# Editing a nanobody against ribosomal protein eL22

The target is the eukaryotic large ribosomal subunit protein eL22.

Target sequence: MTATTKQVQRKKPTKSSAKKKQQLRFTIGCAAKVIDEDIVDFPSFEKYLKERIKVHNKLNNLGRDVRVEQDKNSITVTSNIPFSKRYLKYLTKKFLKRNKLRDFLRVVAKSKDAYELRFYNFETEETDNEEED

Starting nanobody, numbered sequentially along the chain: QVKLEESGGGLVQAGRSLRLSCAASEHAFSIFALGWFRQAPGKERESVAVIDILRMSISYADSVKGRFTISRDNAKKTLYLQMNSLKPEDTAVYYCAAQHRLDPDEWSWGQGTQVTVSS

Predicted complex (target, then binder):
């Protein structure tokens, strides 16, 4: 009784995961005071980004290339194609203007991959560092 | 639409205190400012105290400065007016009001609560 143990395992559909190397991920969050005031409608922001991000120079063409997801007080944009952080800032500013928040909220770079919405604050962050106070 | 409901009004002796409350329904996203207004018989409605949410500032009418304090509890969606050292001229119907962000000329108003200050 000779067992036929020769089996060629050529399965490995799994290498599809290698595509992660091109995946870009950017986050837009809020400073604590902005969260406390509850003035940003994240469902509307998510919808705005889904409708306004151009892929291949076309609106409403996200497909599998770009994903926009809401997580309570933040938005995450994940892209499998080239996608600039500055483009996301531009769209965020346009959203703020549409919602009449542009004069009150700034889009600040929090890290290489993140923006943060902050209230306009003339006296606390910069003046405190001046010190001569 | 934001719905506003005042409570805490009543008859009170001059020199005493009273605290008004205003419960706000949902849709906080649409609000720039929250405040208290009042209207005495035969007079126009006037601003008493306003919180400007976006500028993070509070304003008071000169006639109530130092006596009245506006505050709010965001978790409870409630606006308060603490009225100390009440005077007969504070007698009025007090209204809670909210200023809409996308239409700043439009305010939502509560039904009002009567405050009567007796001598």
């Amino acid at each position: 009784m000779t067992a036929t143990t020769k089996q060629v395992q050529r399965k490995k559909p799994t290498k599809s995961s290698a595509k992660k190397k091109q995946q870009l991920r950017f986050t837009i969050g809020c400073a604590a005071k902005v969260i406390d005031e509850d003035i940003v409608d994240f469902p509307s922001f998510e919808k705005y980004l889904k409708e306004r991000i151009k892929v291949h120079n076309k609106l409403n063409n996200l497909g599998r290339d770009v994903r926009v997801e809401q997580d309570k007080n933040s938005i995450t944009v994940t892209s499998n194609i080239p996608f600039s952080k500055r483009y996301l800032k531009y769209l965020t500013k346009k959203f703020l203007k549409r919602n009449k928040l542009r004069d009150f909220l700034r889009v600040v770079a929090k890290s290489k991959d993140a923006y943060e919405l902050r209230f306009y604050n003339f006296e606390t962050e910069e003046t405190d560092n001046e010190e001569e106070d | 639409q934001v719905k506003l409901e005042e409570s805490g009004g009543g008859l009170v002796q001059a020199g005493r205190s009273l605290r008004l409350s205003c419960a706000a329904s949902e849709h906080a996203f649409s609000i720039f400012a929250l405040g208290w207004f009042r209207q005495a018989p035969g007079k126009e409605r006037e601003s008493v105290a306003v919180i400007d949410i976006l500028r993070m500032s509070i304003s008071y009418a000169d006639s109530v400065k130092g006596r009245f304090t506006i505050s709010r509890d965001n978790a409870k969606k409630t606006l308060y007016l603490q009225m100390n050292s009440l005077k007969p001229e504070d007698t009025a119907v007090y209204y809670c009001a909210a200023q809409h962000r996308l239409d700043p000329d439009e305010w939502s108003w509560g039904q009002g609560t009567q405050v009567t200050v007796s001598s």

All structures and binding effects described here are predicted by computation, and none has been measured.

## Round 1

L54D + R55S + L102N is predicted to impair binding. In the parent sequence, CDR2 residues L54 and R55 lean on target F104, L54 also meets target I39 and L101, and CDR3 residue L102 lies against target N99 and K100. The variant cannot be placed reliably, but aspartate plausibly suits that hydrophobic patch poorly.

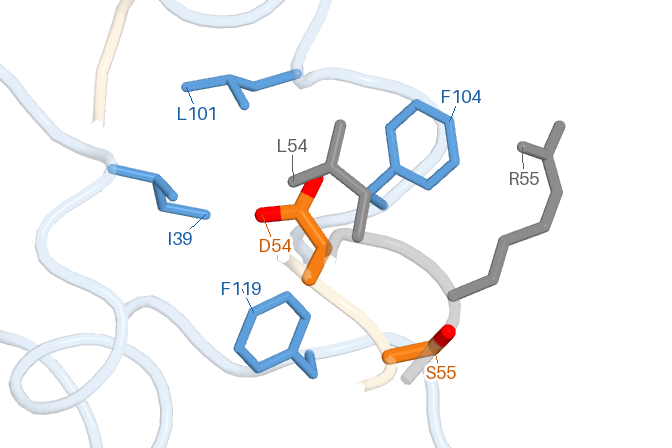
L54D + R55S overlaid on the parent pose near target I39, L101 and F104, with old side chains gray, new ones orange and target residues blue. The close-ups each come from a single predicted structure, whose polar contacts are dashed; a bond that most other predictions lack is treated as absent in the text.

## Round 2

L102N + P104G, both in CDR3, leaves predicted binding about the same and is not kept. N102 only grazes target K100, as does G104, where proline had no stable contact. Binder R101 loses its contacts with target N99 and L101, while binder F32 picks up L101, perhaps compensating.

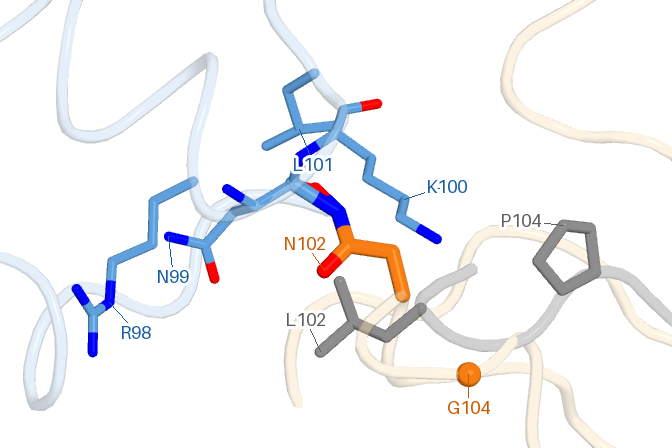
L102N + P104G beside target N99, K100 and L101.

## Round 3

With F29A + I53Y + L102Y, binding is predicted to be impaired. Alanine removes a CDR1 ring that covers target D38 through D41, while tyrosines add bulk near target E37 and I39 and beside target K100. The new pose is uncertain, and no single edit can be blamed.

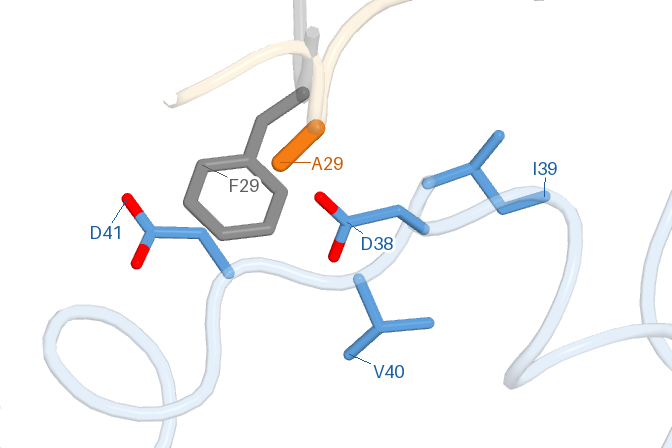
F29A beside target D38, I39, V40 and D41.

## Round 4

M56Q + L102M is predicted to improve binding, and both edits enter the parent sequence. In CDR2, Q56 keeps methionine's contact with target K33, reaches target F119 and hydrogen bonds to target E37. M102 only brushes target K100. Glutamine's amide, which can donate a hydrogen bond where methionine cannot, is a plausible source of the gain, though it is not tested alone.

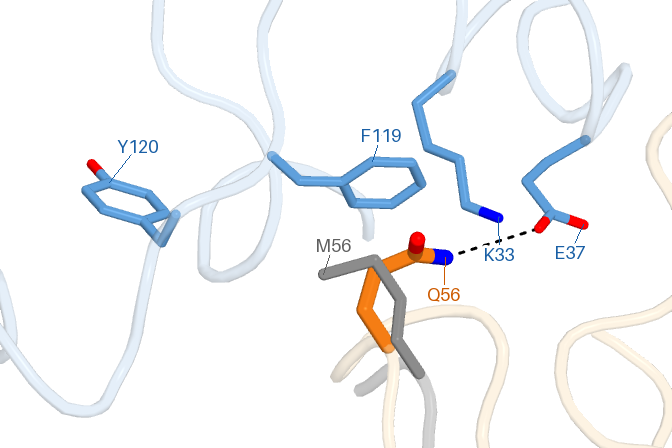
M56Q among target K33, E37 and F119.

## Round 5

F29E + F32L + R55F is predicted to impair binding severely. The parent's F29 lies along target D38 through D41, its F32 against target L101, and its R55 against target F104 and F122. No dependable pose emerges, although glutamate near two target aspartates suggests charge repulsion.

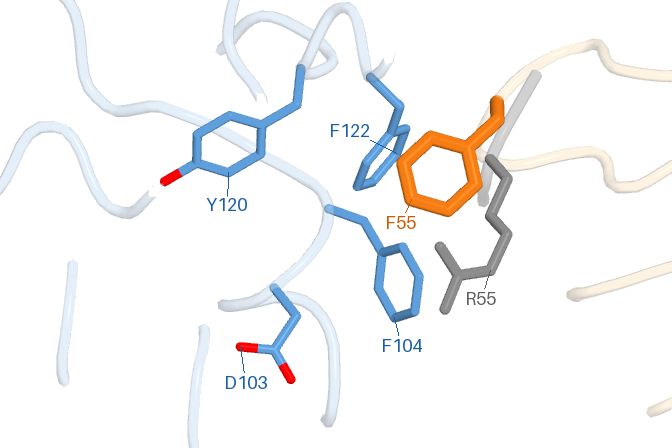
R55F overlaid on the parent pose near target F104 and F122.

## Round 6

A large impairment of binding is predicted for L54F + R55P. Both original CDR2 side chains rest on target F104, and their replacements cannot be located with confidence. Phenylalanine may crowd the site, while proline removes arginine's long reach and may distort the loop.

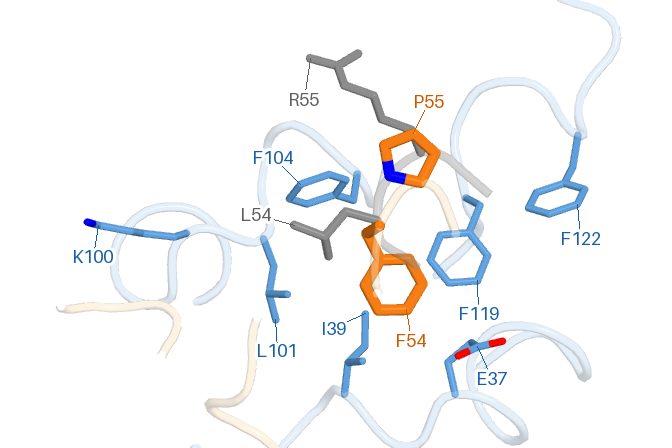
L54F + R55P near target I39, F104 and F122.

## Round 7

A28P + F29E + R55Y is predicted to impair binding greatly, leaving the pose unresolved. Proline constrains CDR1 where alanine skims target D38. As in round 5, an acid is introduced beside the target's aspartates and a ring replaces binder R55, so these two suspects remain entangled.

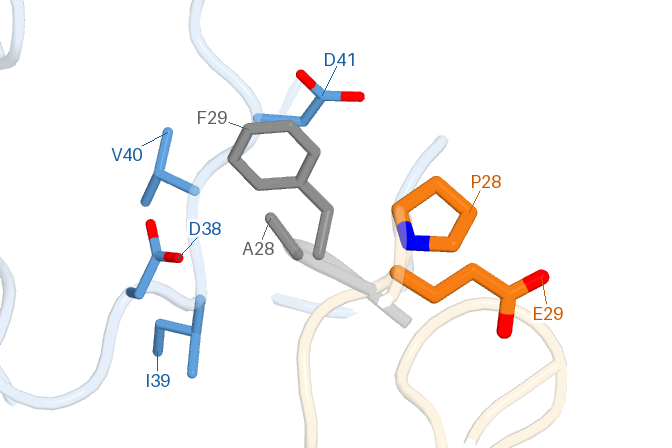
A28P + F29E beside target D38 through D41.

## Round 8

For F29W + I53G + R101I, the prediction is sharply impaired binding. Tryptophan enlarges the ring facing target D38 through D41, glycine deletes the side chain resting on target E37, and isoleucine removes a charge near target N99 and K100. Without a trustworthy pose, the cause stays open.

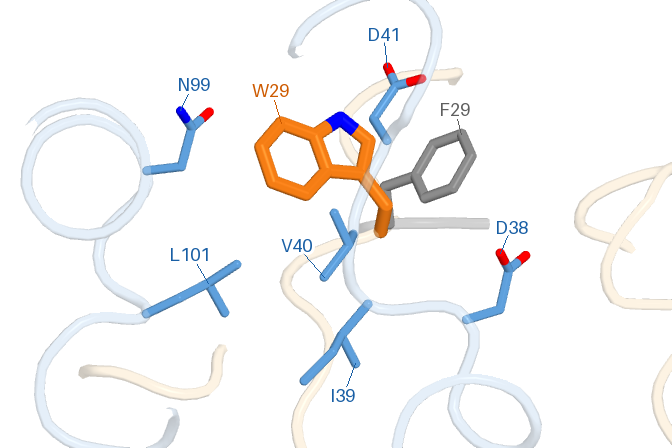
F29W near target D38, I39, D41 and L101.

## Round 9

F29R + F32Y + L54F is predicted to impair binding. The replaced residues meet target D38 through D41, L101 and F104, respectively. Arginine might seem a natural partner for the aspartates, but this combination yields no reliable geometry, and it shares L54F with round 6.

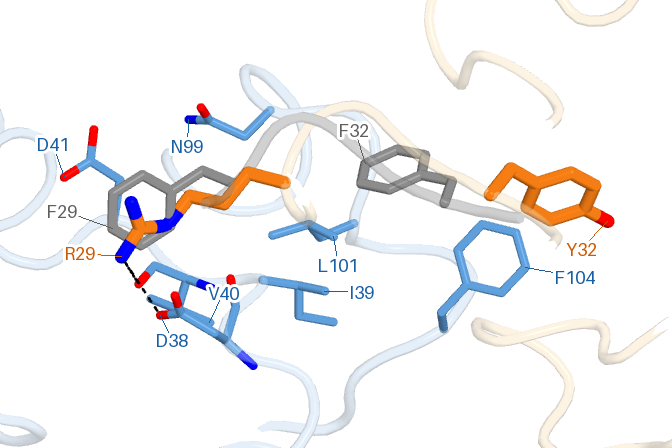
F29R + F32Y near target D38, D41, L101 and F104.

## Round 10

The CDR1 pair A28T + I31F is predicted to improve binding and joins the parent sequence. T28 sits against target D38 more fully than alanine did, whereas F31 gives up isoleucine's faint contact with target I39. Binder L54 regains target I39 and L101, and framework N74 reaches target D38, while binder F29, F32 and I53 shed some packing. The benefit may come from a resettling of the loops.

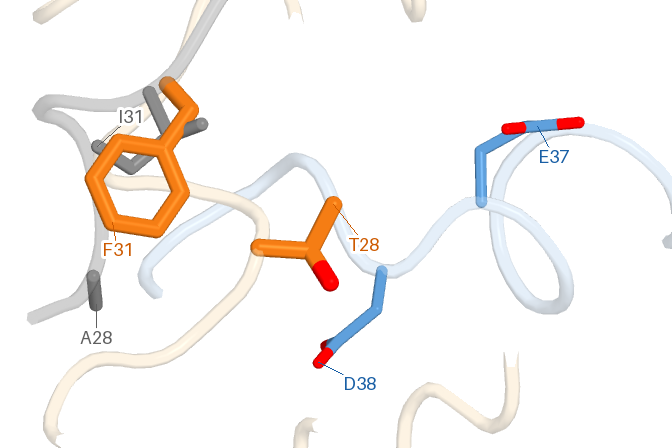
A28T + I31F near target E37 and D38, with the old binder overlaid on the new pose.

## Round 11

F32M + Q56E + S57D is predicted to impair binding heavily. In the parent sequence, F32 now meets target K100, Q56 meets target F119, and S57 has no lasting partner. The variant's placement is uncertain, but two added acids near target E37 could be repelled.

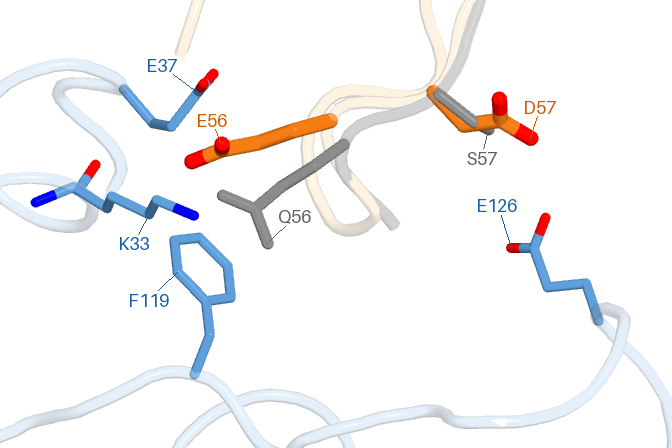
Q56E + S57D overlaid on the parent pose near target K33, E37 and F119.

## Round 12

Binding is predicted to be strongly impaired by F29G + D105G. F29 makes a backbone hydrogen bond with target D38 and covers target I39 through D41, whereas glycine only skims target E37 through I39. Binder F32 and L54 also lose packing, despite new hydrogen bonds from binder Q56 and R101. CDR3 position 105 has no stable target contact in either form, so any effect there is probably indirect.

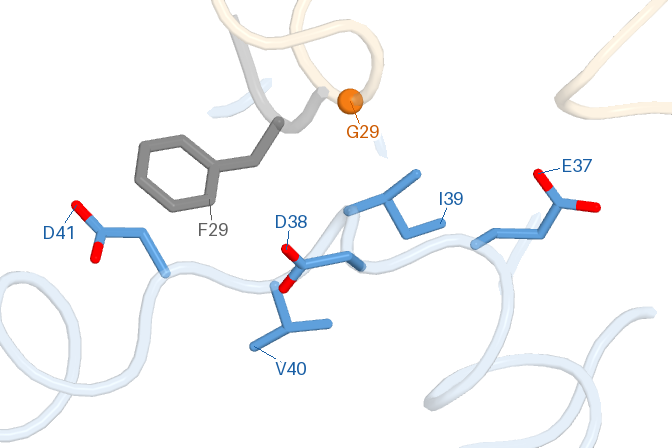
F29G beside target E37 through D41.

## Round 13

F29G + F32S + D103Y is predicted to improve binding, and all three edits are carried forward. G29 again makes only glancing contact, S32 lets go of target K100, and CDR3 position 103 remains without a steady partner. Elsewhere, binder I53 and Q56 engage target E37, and binder R55 reaches target F122.

Binder F29 is therefore dispensable in this context. The contacts do not fully explain the contrast with round 12, which makes the same gains at target E37.

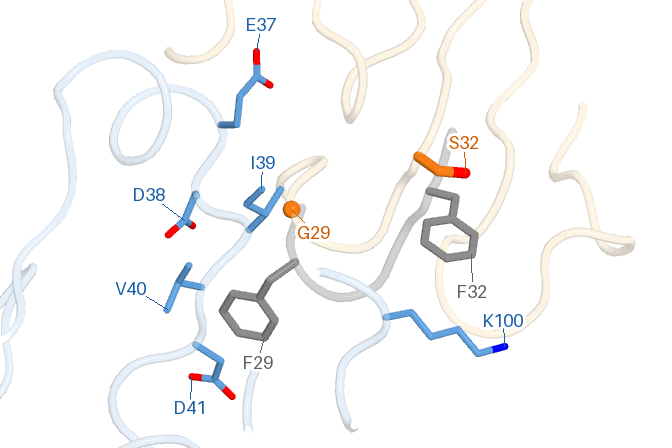
F29G + F32S near target E37 through D41 and K100.

## Round 14

H27Y + Q56F + R101Y is predicted to impair binding severely. In CDR1, Y27 loses histidine's contact with target D38. F56 lies against target K33, F119 and F122 but cannot hydrogen bond to E37. Y101 stays on target K100 and L101 but drops the bond to the N99 backbone. Aromatic packing seems a poor substitute for these polar contacts.

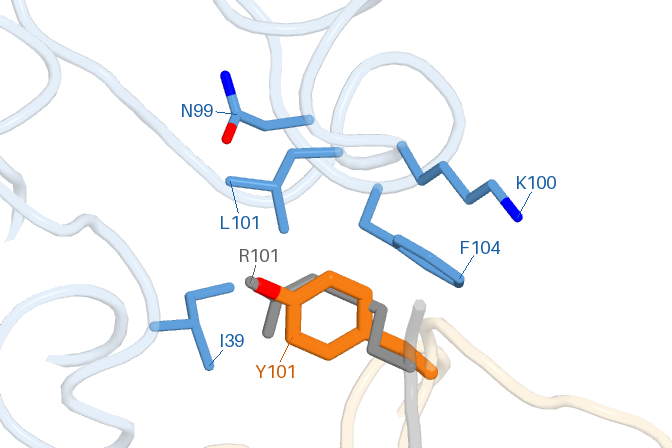
R101Y beside target N99, K100 and L101.

## Round 15

Impaired binding is predicted for G29S + I53L + R55H. Unlike glycine, S29 hydrogen bonds to target D38 and nestles against target I39 and D41. However, binder residue 53 shifts from target E37 to I39, H55 keeps target F104 but loses F122, and binder Q56 loses its bond to E37. The CDR2 losses may outweigh the CDR1 gains.

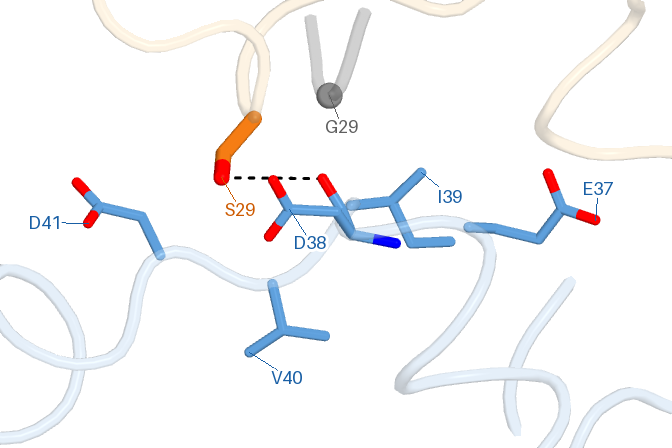
G29S beside target D38, I39 and D41.

## Round 16

S57R + E106V leaves predicted binding essentially unchanged, so the parent sequence stands. Neither CDR2 position 57 nor CDR3 position 106 holds a steady target contact before or after, which may explain why changing their charges matters little.

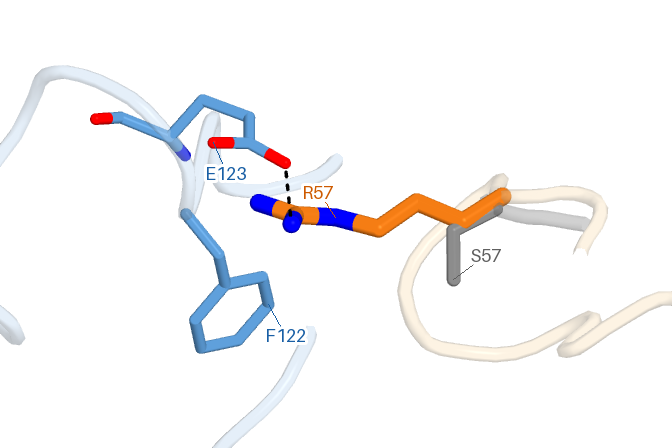
S57R with target F122 and E123.

## Round 17

H27Y + L54R is predicted to impair binding. This time Y27 retains target D38, and R54 adds target D103 to leucine's contact with F104. Binder S32, I53 and R101 also gather on F104, but binder R55 leaves it, and binder M102 loses a backbone hydrogen bond to target K100. The new contacts may be displacing more useful ones.

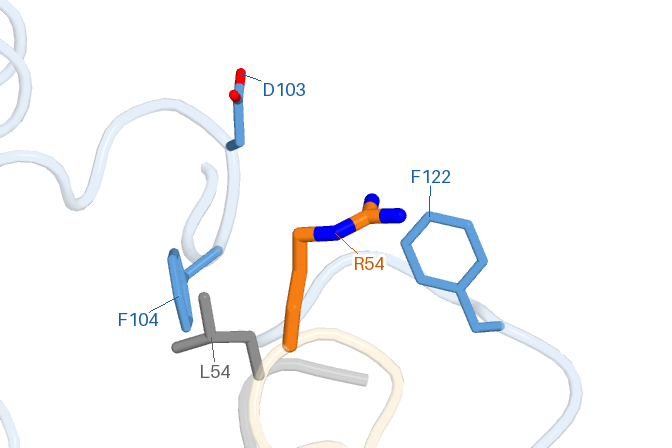
L54R near target D103, F104 and F122, with the old binder overlaid on the new pose.

## The resulting design and what the target wants

The best design comes from round 13. It carries A28T + F29G + I31F + F32S + M56Q + L102M + D103Y, has a confidently modelled interface, and is predicted to bind far better than the start.

Final sequence: QVKLEESGGGLVQAGRSLRLSCAASEHTGSFSALGWFRQAPGKERESVAVIDILRQSISYADSVKGRFTISRDNAKKTLYLQMNSLKPEDTAVYYCAAQHRMYPDEWSWGQGTQVTVSS

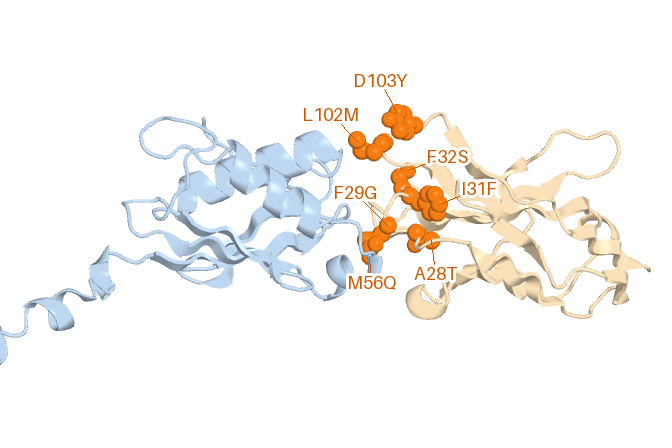
The final complex, with the target pale blue, the binder pale orange and side chains that differ from the start as orange spheres.

Along the target's acidic D36 to D38 stretch, the predictions favor mostly polar partners. Target E37 takes a salt bridge from framework R72 and a hydrogen bond from binder Q56, with binder I53 alongside. Framework N74 bonds to the backbone of target D36, and binder H27 rests against target D38.

On the target's aromatic surface, they favor non-aromatic CDR2 side chains: leucine at 54 against F104, a long arginine at 55 across F104 and F122, and neutral glutamine at 56 against F119. In CDR3, they favor arginine at 101 and accommodate methionine at 102, which together supply packing and hydrogen bonds along target N99 to L101.

The predictions disfavor combinations that put acids at binder positions 29, 54 or 56, or that replace L54, R55 or R101, although none of these edits is tested alone. Binder position 29 depends on context: glycine is favored alongside F32S + D103Y and strongly disfavored alongside D105G.